Variants of a minibinder against a Bacteroidota dehydratase

The binder covered a surface of 3-hydroxymyristoyl/3-hydroxydecanoyl-(acyl carrier protein) dehydratase made up of an exposed strand edge, part of a helix and neighbouring loops. The starting design, 65 residues long, met it with two helices, a short strand and a long loop. All structures and binding effects described here were computed and would need confirming by experiment.

Target sequence: MITKDILPFIPQRAPFVMIDALLYVDDTTARTSFKAKADNVFNEDGFLAEAGLLENIAQTAAVGAGYNALKQGKPAPLGYIAAVKNFEVFSLPAINSEFITEIVTTGHVMNMQLISGKIVLKEELIAQCEMRIFIEPEVS

Starting binder: MVTEEELVKVALEIKKKVKEGAPLSEYSELVREFDRVLDQLMKQGPWIDLGPPGKNVSLFPNINQ

Predicted complex (target, then binder):
Amino acid sequence: MITKDILPFIPQRAPFVMIDALLYVDDTTARTSFKAKADNVFNEDGFLAEAGLLENIAQTAAVGAGYNALKQGKPAPLGYIAAVKNFEVFSLPAINSEFITEIVTTGHVMNMQLISGKIVLKEELIAQCEMRIFIEPEVS
Amino acid sequence: MVTEEELVKVALEIKKKVKEGAPLSEYSELVREFDRVLDQLMKQGPWIDLGPPGKNVSLFPNINQ
Repeated sequence: MITKDILPFIPQRAPFVMIDALLYVDDTTARTSFKAKADNVFNEDGFLAEAGLLENIAQTAAVGAGYNALKQGKPAPLGYIAAVKNFEVFSLPAINSEFITEIVTTGHVMNMQLISGKIVLKEELIAQCEMRIFIEPEVS
Repeated sequence: MVTEEELVKVALEIKKKVKEGAPLSEYSELVREFDRVLDQLMKQGPWIDLGPPGKNVSLFPNINQ
């Protein structure tokens, strides 16, 4: 467990926050946990929809980048999803179930971070994708 | 058949509603539409290209921008 105070490290705010805790982070890897409540915007009939899972993966990359930046005395960067590849959802998590997301950075090309993301519920892979994230240059 | 442009267009409508302070009940159908378009894009091919920032809205990075 690193922190449950994730807002300093990501640009997203209510109602689109899809992370409860940052569990692990290093230079290439970030791992988070999330439990969607009934009032989650992506709640569809008692399940967290695909859009919520995709946003959770993106925010896991963002919190990792934000934590590493603030650790170096730099502001948390802004990022945008430039592309999603091979997004597969094998099952949707029920509301109130806790799942774990891990991203691994597979490359950097200029202002583009490349990641591979996986979501696990009860030790089963429920979703995965590759993602290209455009990172804005620092504005300070 | 749907396009990435349709996904971004729905995302922008959702952002506008949230920025206006609308309750979820006013835009919940837009959120369902967003998910339907996303699901269809996932079925059409392995790639969803949203393009560079500034011309496209990424998925919900900061709704209050």

Each step was compared with the reference, the best design up to that point, and mutations were carried forward only where stated.

In the first step, V18I+D49H, computed binding went down sharply. Binder Val18 had rested against target Phe16, while Asp49 on the binder strand had only grazed target Ala82 and Ala83. The variant could not be placed reliably, and neither mutation could be singled out.

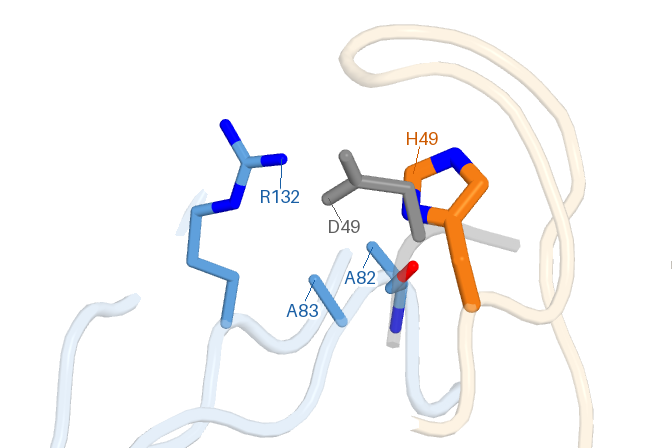
D49H near target Ala82, Ala83 and Arg132, with the old side chain gray, the new one orange and target residues blue. The close-ups each come from a single predicted structure, whose polar contacts are dashed; the discussion ignores those that don't recur across predictions.

W47E was predicted to be damaging. On the binder strand, Trp47 had lain against target Lys85 and Arg132. Glutamate complements their charge, yet no dependable pose emerged, suggesting that charge did not make up for the lost ring in this setting.

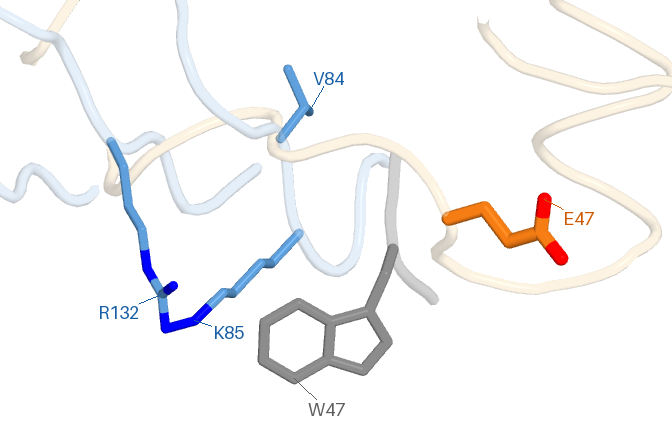
W47E laid onto the earlier pose, beside target Val84, Lys85 and Arg132.

The predicted effect of I48V was strongly negative. Binder Ile48 had paired with target Val84 through a backbone hydrogen bond between strands. Valine can form the same bond, so this contact did not explain why the pose became uncertain.

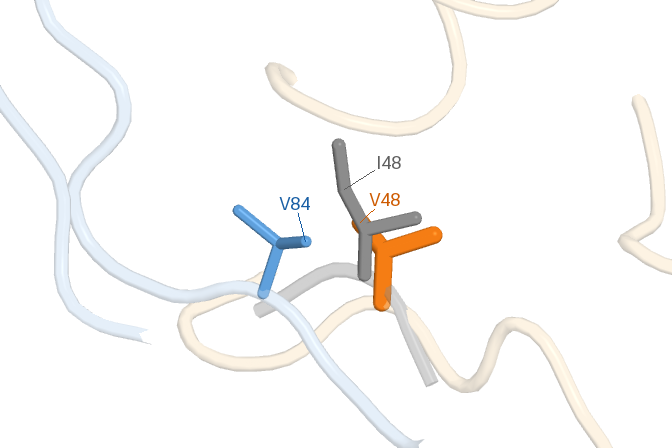
I48V opposite target Val84.

R32K left computed binding essentially unchanged. Arg32, on the binder's second helix, had skimmed target Asn43, Glu44 and Asp45. Lysine kept the positive charge and a marginal contact with Glu44, consistent with a peripheral role.

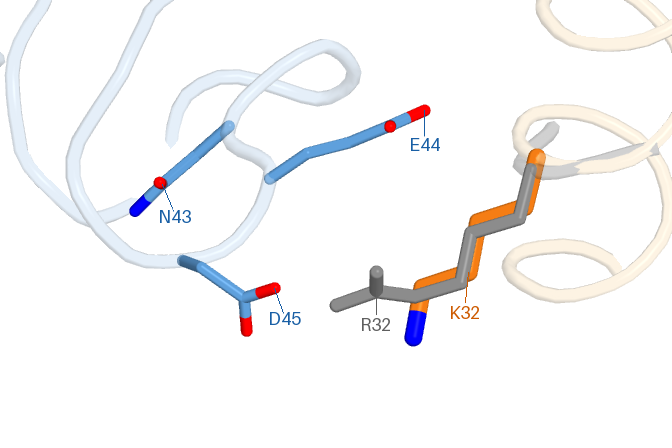
R32K beside target Asn43, Glu44 and Asp45.

S58Y+L59F, in the binder's long loop, was predicted to be tolerated, with no net gain. Ser58 had contacted target Tyr80 and Ile81, whereas tyrosine met Gly79 and Tyr80 and hydrogen-bonded to Glu136. Binder Phe59 covered target Leu54 and Ile81 as leucine had, so there appeared to be room for both rings.

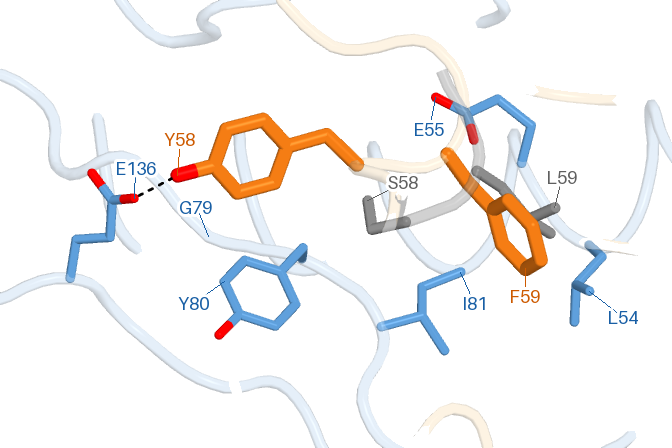
S58Y+L59F with target Leu54, Gly79, Tyr80, Ile81 and Glu136.

With M42F, computed binding went down. Met42, late in the binder's second helix, had fitted against target Glu50 and Phe87. The variant had no well-defined placement, perhaps because a rigid ring adapts to that site less readily than flexible methionine.

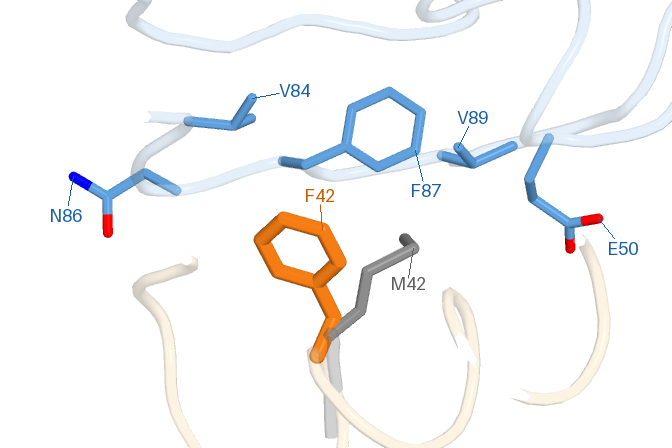
M42F among target Glu50, Phe87 and Val89.

V18E+F60M was predicted to be severely damaging. Both binder residues had touched target Phe16, and Phe60 had also reached target Phe42 and Glu55. No reliable complex was obtained. Adding a charge beside this aromatic patch and removing a ring from it could each have contributed.

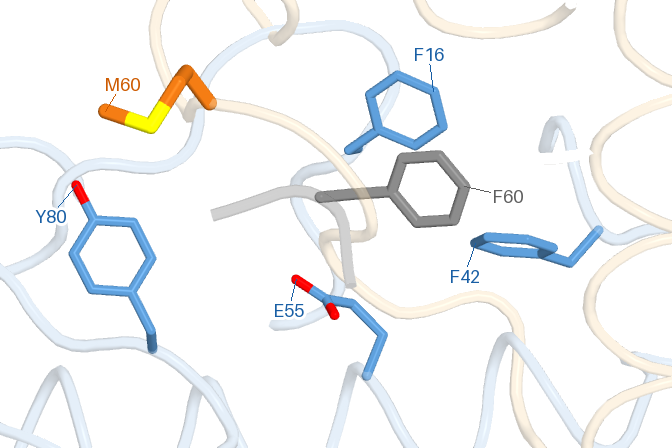
F60M laid onto the earlier pose, near target Phe16, Phe42 and Glu55.

L24E+M42F had a large negative predicted effect. Binder Leu24 had made a nonpolar contact with target Val41, and binder Met42 was again replaced, leaving the pose unresolved. The drop exceeded that for M42F alone, suggesting an added cost of putting a carboxylate against valine.

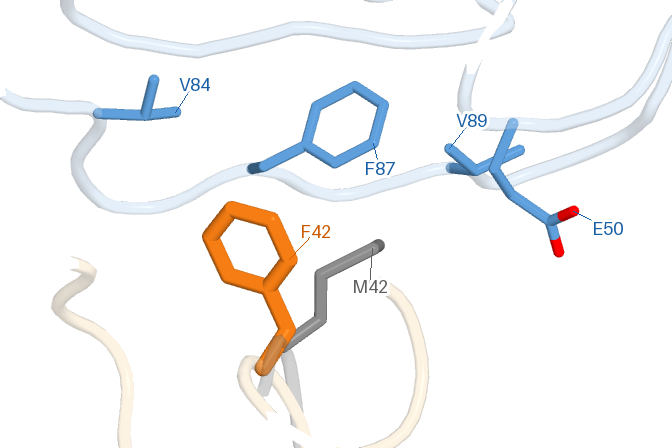
M42F with target Glu50, Val84, Phe87 and Val89.

For I63P, the predicted effect was neutral. Ile63, near the binder's C terminus, had leaned on target Phe16, whereas proline made no persistent contact. That interaction therefore seemed dispensable.

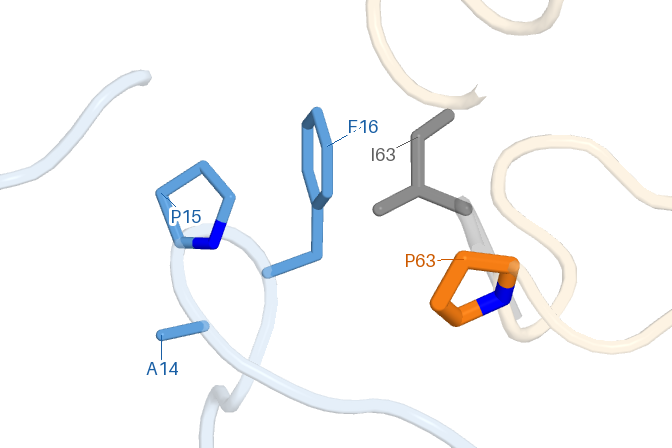
I63P near target Ala14, Pro15 and Phe16.

F60Y lowered computed binding. It added a hydroxyl to the binder ring that had sat against target Phe16, Phe42 and Glu55. A polar group may be costly to bury there, although the variant's placement was too uncertain to show this.

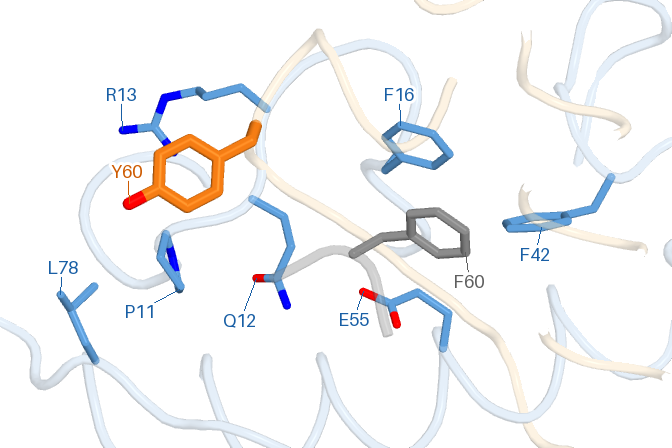
F60Y laid onto the earlier pose, with target Phe16, Phe42 and Glu55.

S28K was predicted to be advantageous and entered the reference. Ser28, on the binder's second helix, had made no lasting target contact. The longer lysine hydrogen-bonded to the backbone of target Val41 and Asn43 and formed a salt bridge with Glu44. Binder Arg32 also paired with that glutamate, and binder Asp35 no longer lay close to it. A long cationic side chain thus appeared to suit both the loop's backbone carbonyls and its charge.

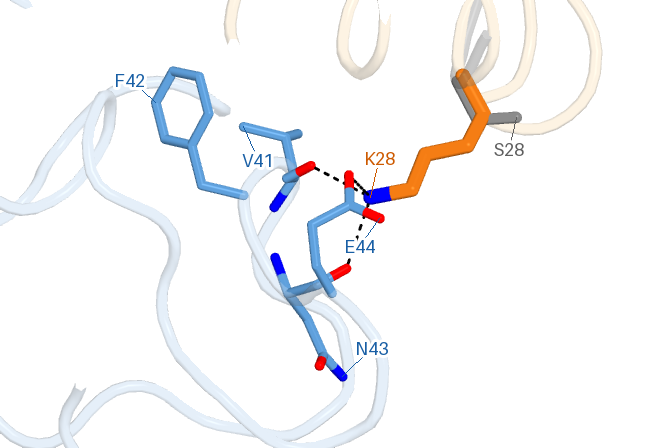
S28K beside target Val41, Asn43 and Glu44.

Computed binding fell steeply with G51I. Binder Gly51, just beyond the strand, had shared a backbone hydrogen bond with target Ala82. The variant lacked a credible pose, possibly because a branched side chain crowded the strand edge or disfavoured a backbone shape open to glycine.

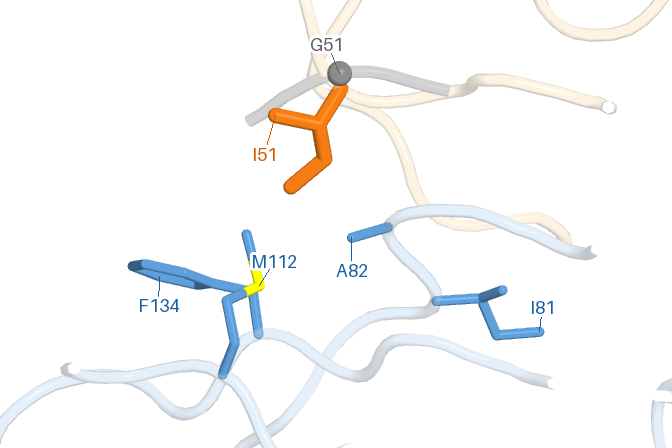
G51I near target Ile81, Ala82 and Phe134.

W47E, now on the Lys28 background, had a strongly negative predicted effect. The binder's tryptophan had covered target Ala83, Lys85 and Arg132, and without it the complex was again poorly defined. The added helix contacts apparently could not compensate.

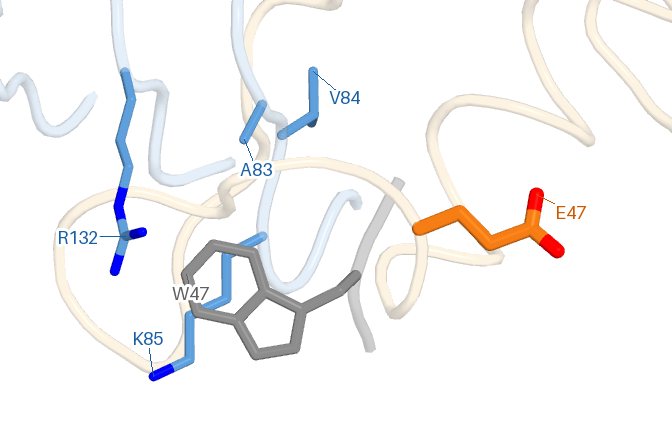
W47E laid onto the earlier pose, near target Ala83, Lys85 and Arg132.

M42Q+F60Y was predicted to be highly damaging. Binder Met42 had contacted target Glu50, Phe87 and Val89, and binder Phe60 had met target Phe16 and Phe42. Both mutations added polarity at largely nonpolar contacts, a plausible cause, but no trustworthy structure was available to check it.

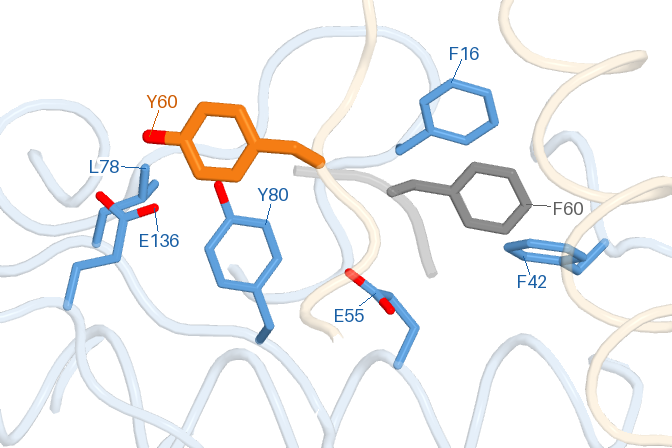
F60Y laid onto the earlier pose, among target Phe16, Phe42, Glu55 and Tyr80.

With D39R, computed binding went up, and the mutation was kept. Asp39 on the binder's second helix had placed a negative charge near target Glu50. Arginine lay along that glutamate and formed a salt bridge, presumably turning repulsion into attraction. Binder Trp47 also gained contact with target Val84.

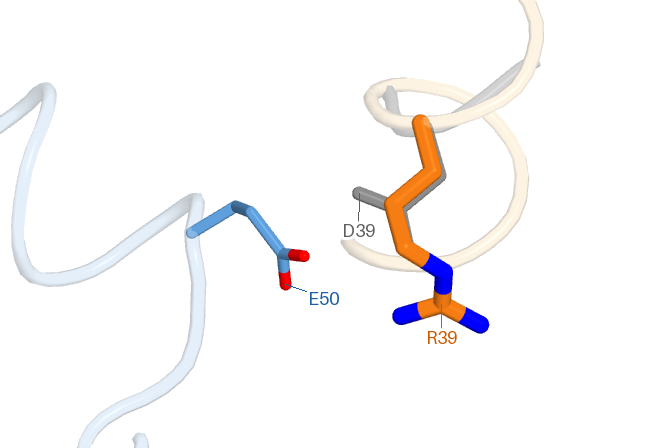
D39R opposite target Glu50.

The predicted effect of F34L+L38M was negative. In the same helix, binder Phe34 had rested on target Ala51, whereas leucine only brushed target Phe42. Binder Met38 retained Leu38's contacts with target Leu54 and Phe87 but lost Glu50 and Ala51. Together the mutations seemed to loosen the fit against the target helix.

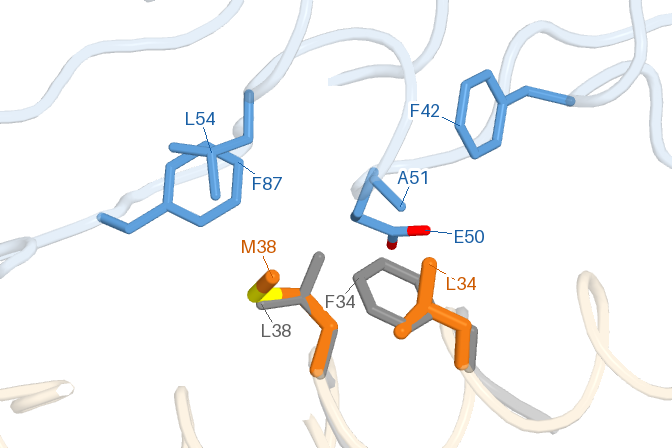
F34L+L38M with target Phe42, Glu50, Ala51, Leu54 and Phe87.

K28T+F60Y brought computed binding down. Binder Thr28 lost the lysine's bonds to target Val41, Asn43 and Glu44. Binder Arg32 took over the backbone hydrogen bonds, but Asp35 again approached target Glu44, and binder Val18 left target Pro15. Binder Tyr60 settled against target Phe16, Phe42 and Glu55, although phenylalanine had made only glancing contacts in this reference. Given the earlier single mutations, either change could have contributed.

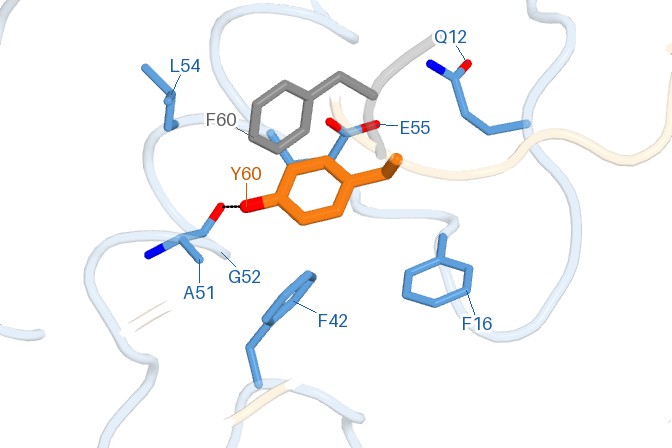
F60Y near target Gln12, Phe16, Phe42 and Glu55.

W47E+P61F had a positive predicted effect, and both mutations joined the reference. Binder Glu47 exchanged the tryptophan's broad packing for a salt bridge with target Arg132. In the binder loop, Phe61 only skirted target Gln12 and Glu55, and proline had been similarly peripheral. Binder Asp35 and Leu50 gained packing against target Ala51 and Ala82, respectively, while binder Met42 lost target Val89. Since W47E alone had twice lowered computed binding, its effect probably depended on Phe61, Arg39 or both, in a way the contacts did not explain.

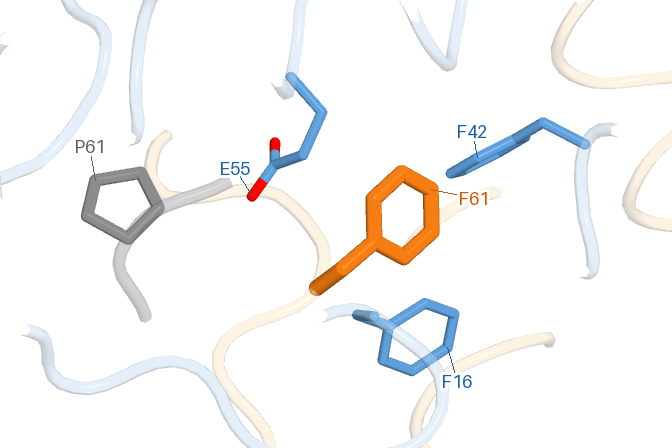
P61F near target Phe16, Phe42 and Glu55, with the old binder laid onto the new pose.

L59F made no appreciable difference to computed binding and was not retained. Binder Leu59 by then touched target Ile81 only lightly. Phenylalanine sat more fully against it, but the extra contact seemed to count for little.

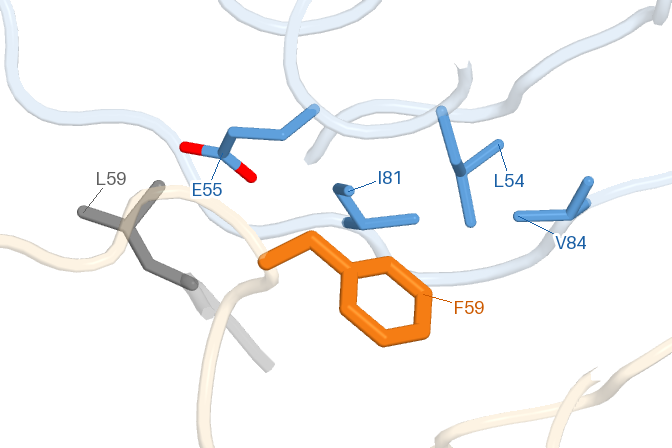
L59F near target Leu54 and Ile81, with the old binder laid onto the new pose.

The best design carried S28K+D39R+W47E+P61F. Its computed binding was far above that of the start, and its interface was modelled with confidence.

Final binder: MVTEEELVKVALEIKKKVKEGAPLSEYKELVREFDRVLRQLMKQGPEIDLGPPGKNVSLFFNINQ

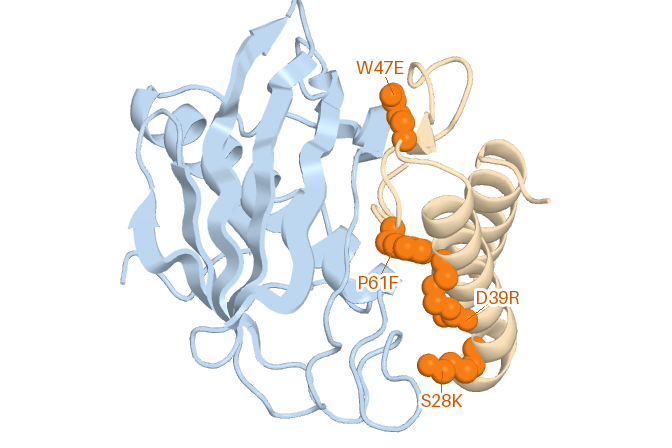
The final complex, with the target pale blue, the binder pale orange and side chains that differ from the start as orange spheres.

Overall, the predictions favoured long, positive side chains at binder positions 28 and 39, facing target Glu44 and Glu50, with binder Arg32 in support. They also favoured keeping the nonpolar contacts: binder Val18, Leu24 and Val31 against target Phe16, Val41 and Phe42, and binder Phe34, Leu38 and Met42 around target Ala51, Leu54 and Phe87. Binder Pro46, Ile48, Leu50 and Gly51 held the target's strand edge through backbone hydrogen bonds, with isoleucine preferred at 48 and glycine at 51. Position 47 needed tryptophan over glutamate except in the design that also had Arg39 and Phe61, whereas loop positions 58, 59 and 63 were permissive. The binder features to avoid, on these predictions, were an acid at 39, bulk at 51, a rigid ring at 42 and added polarity against the target's hydrophobic patches.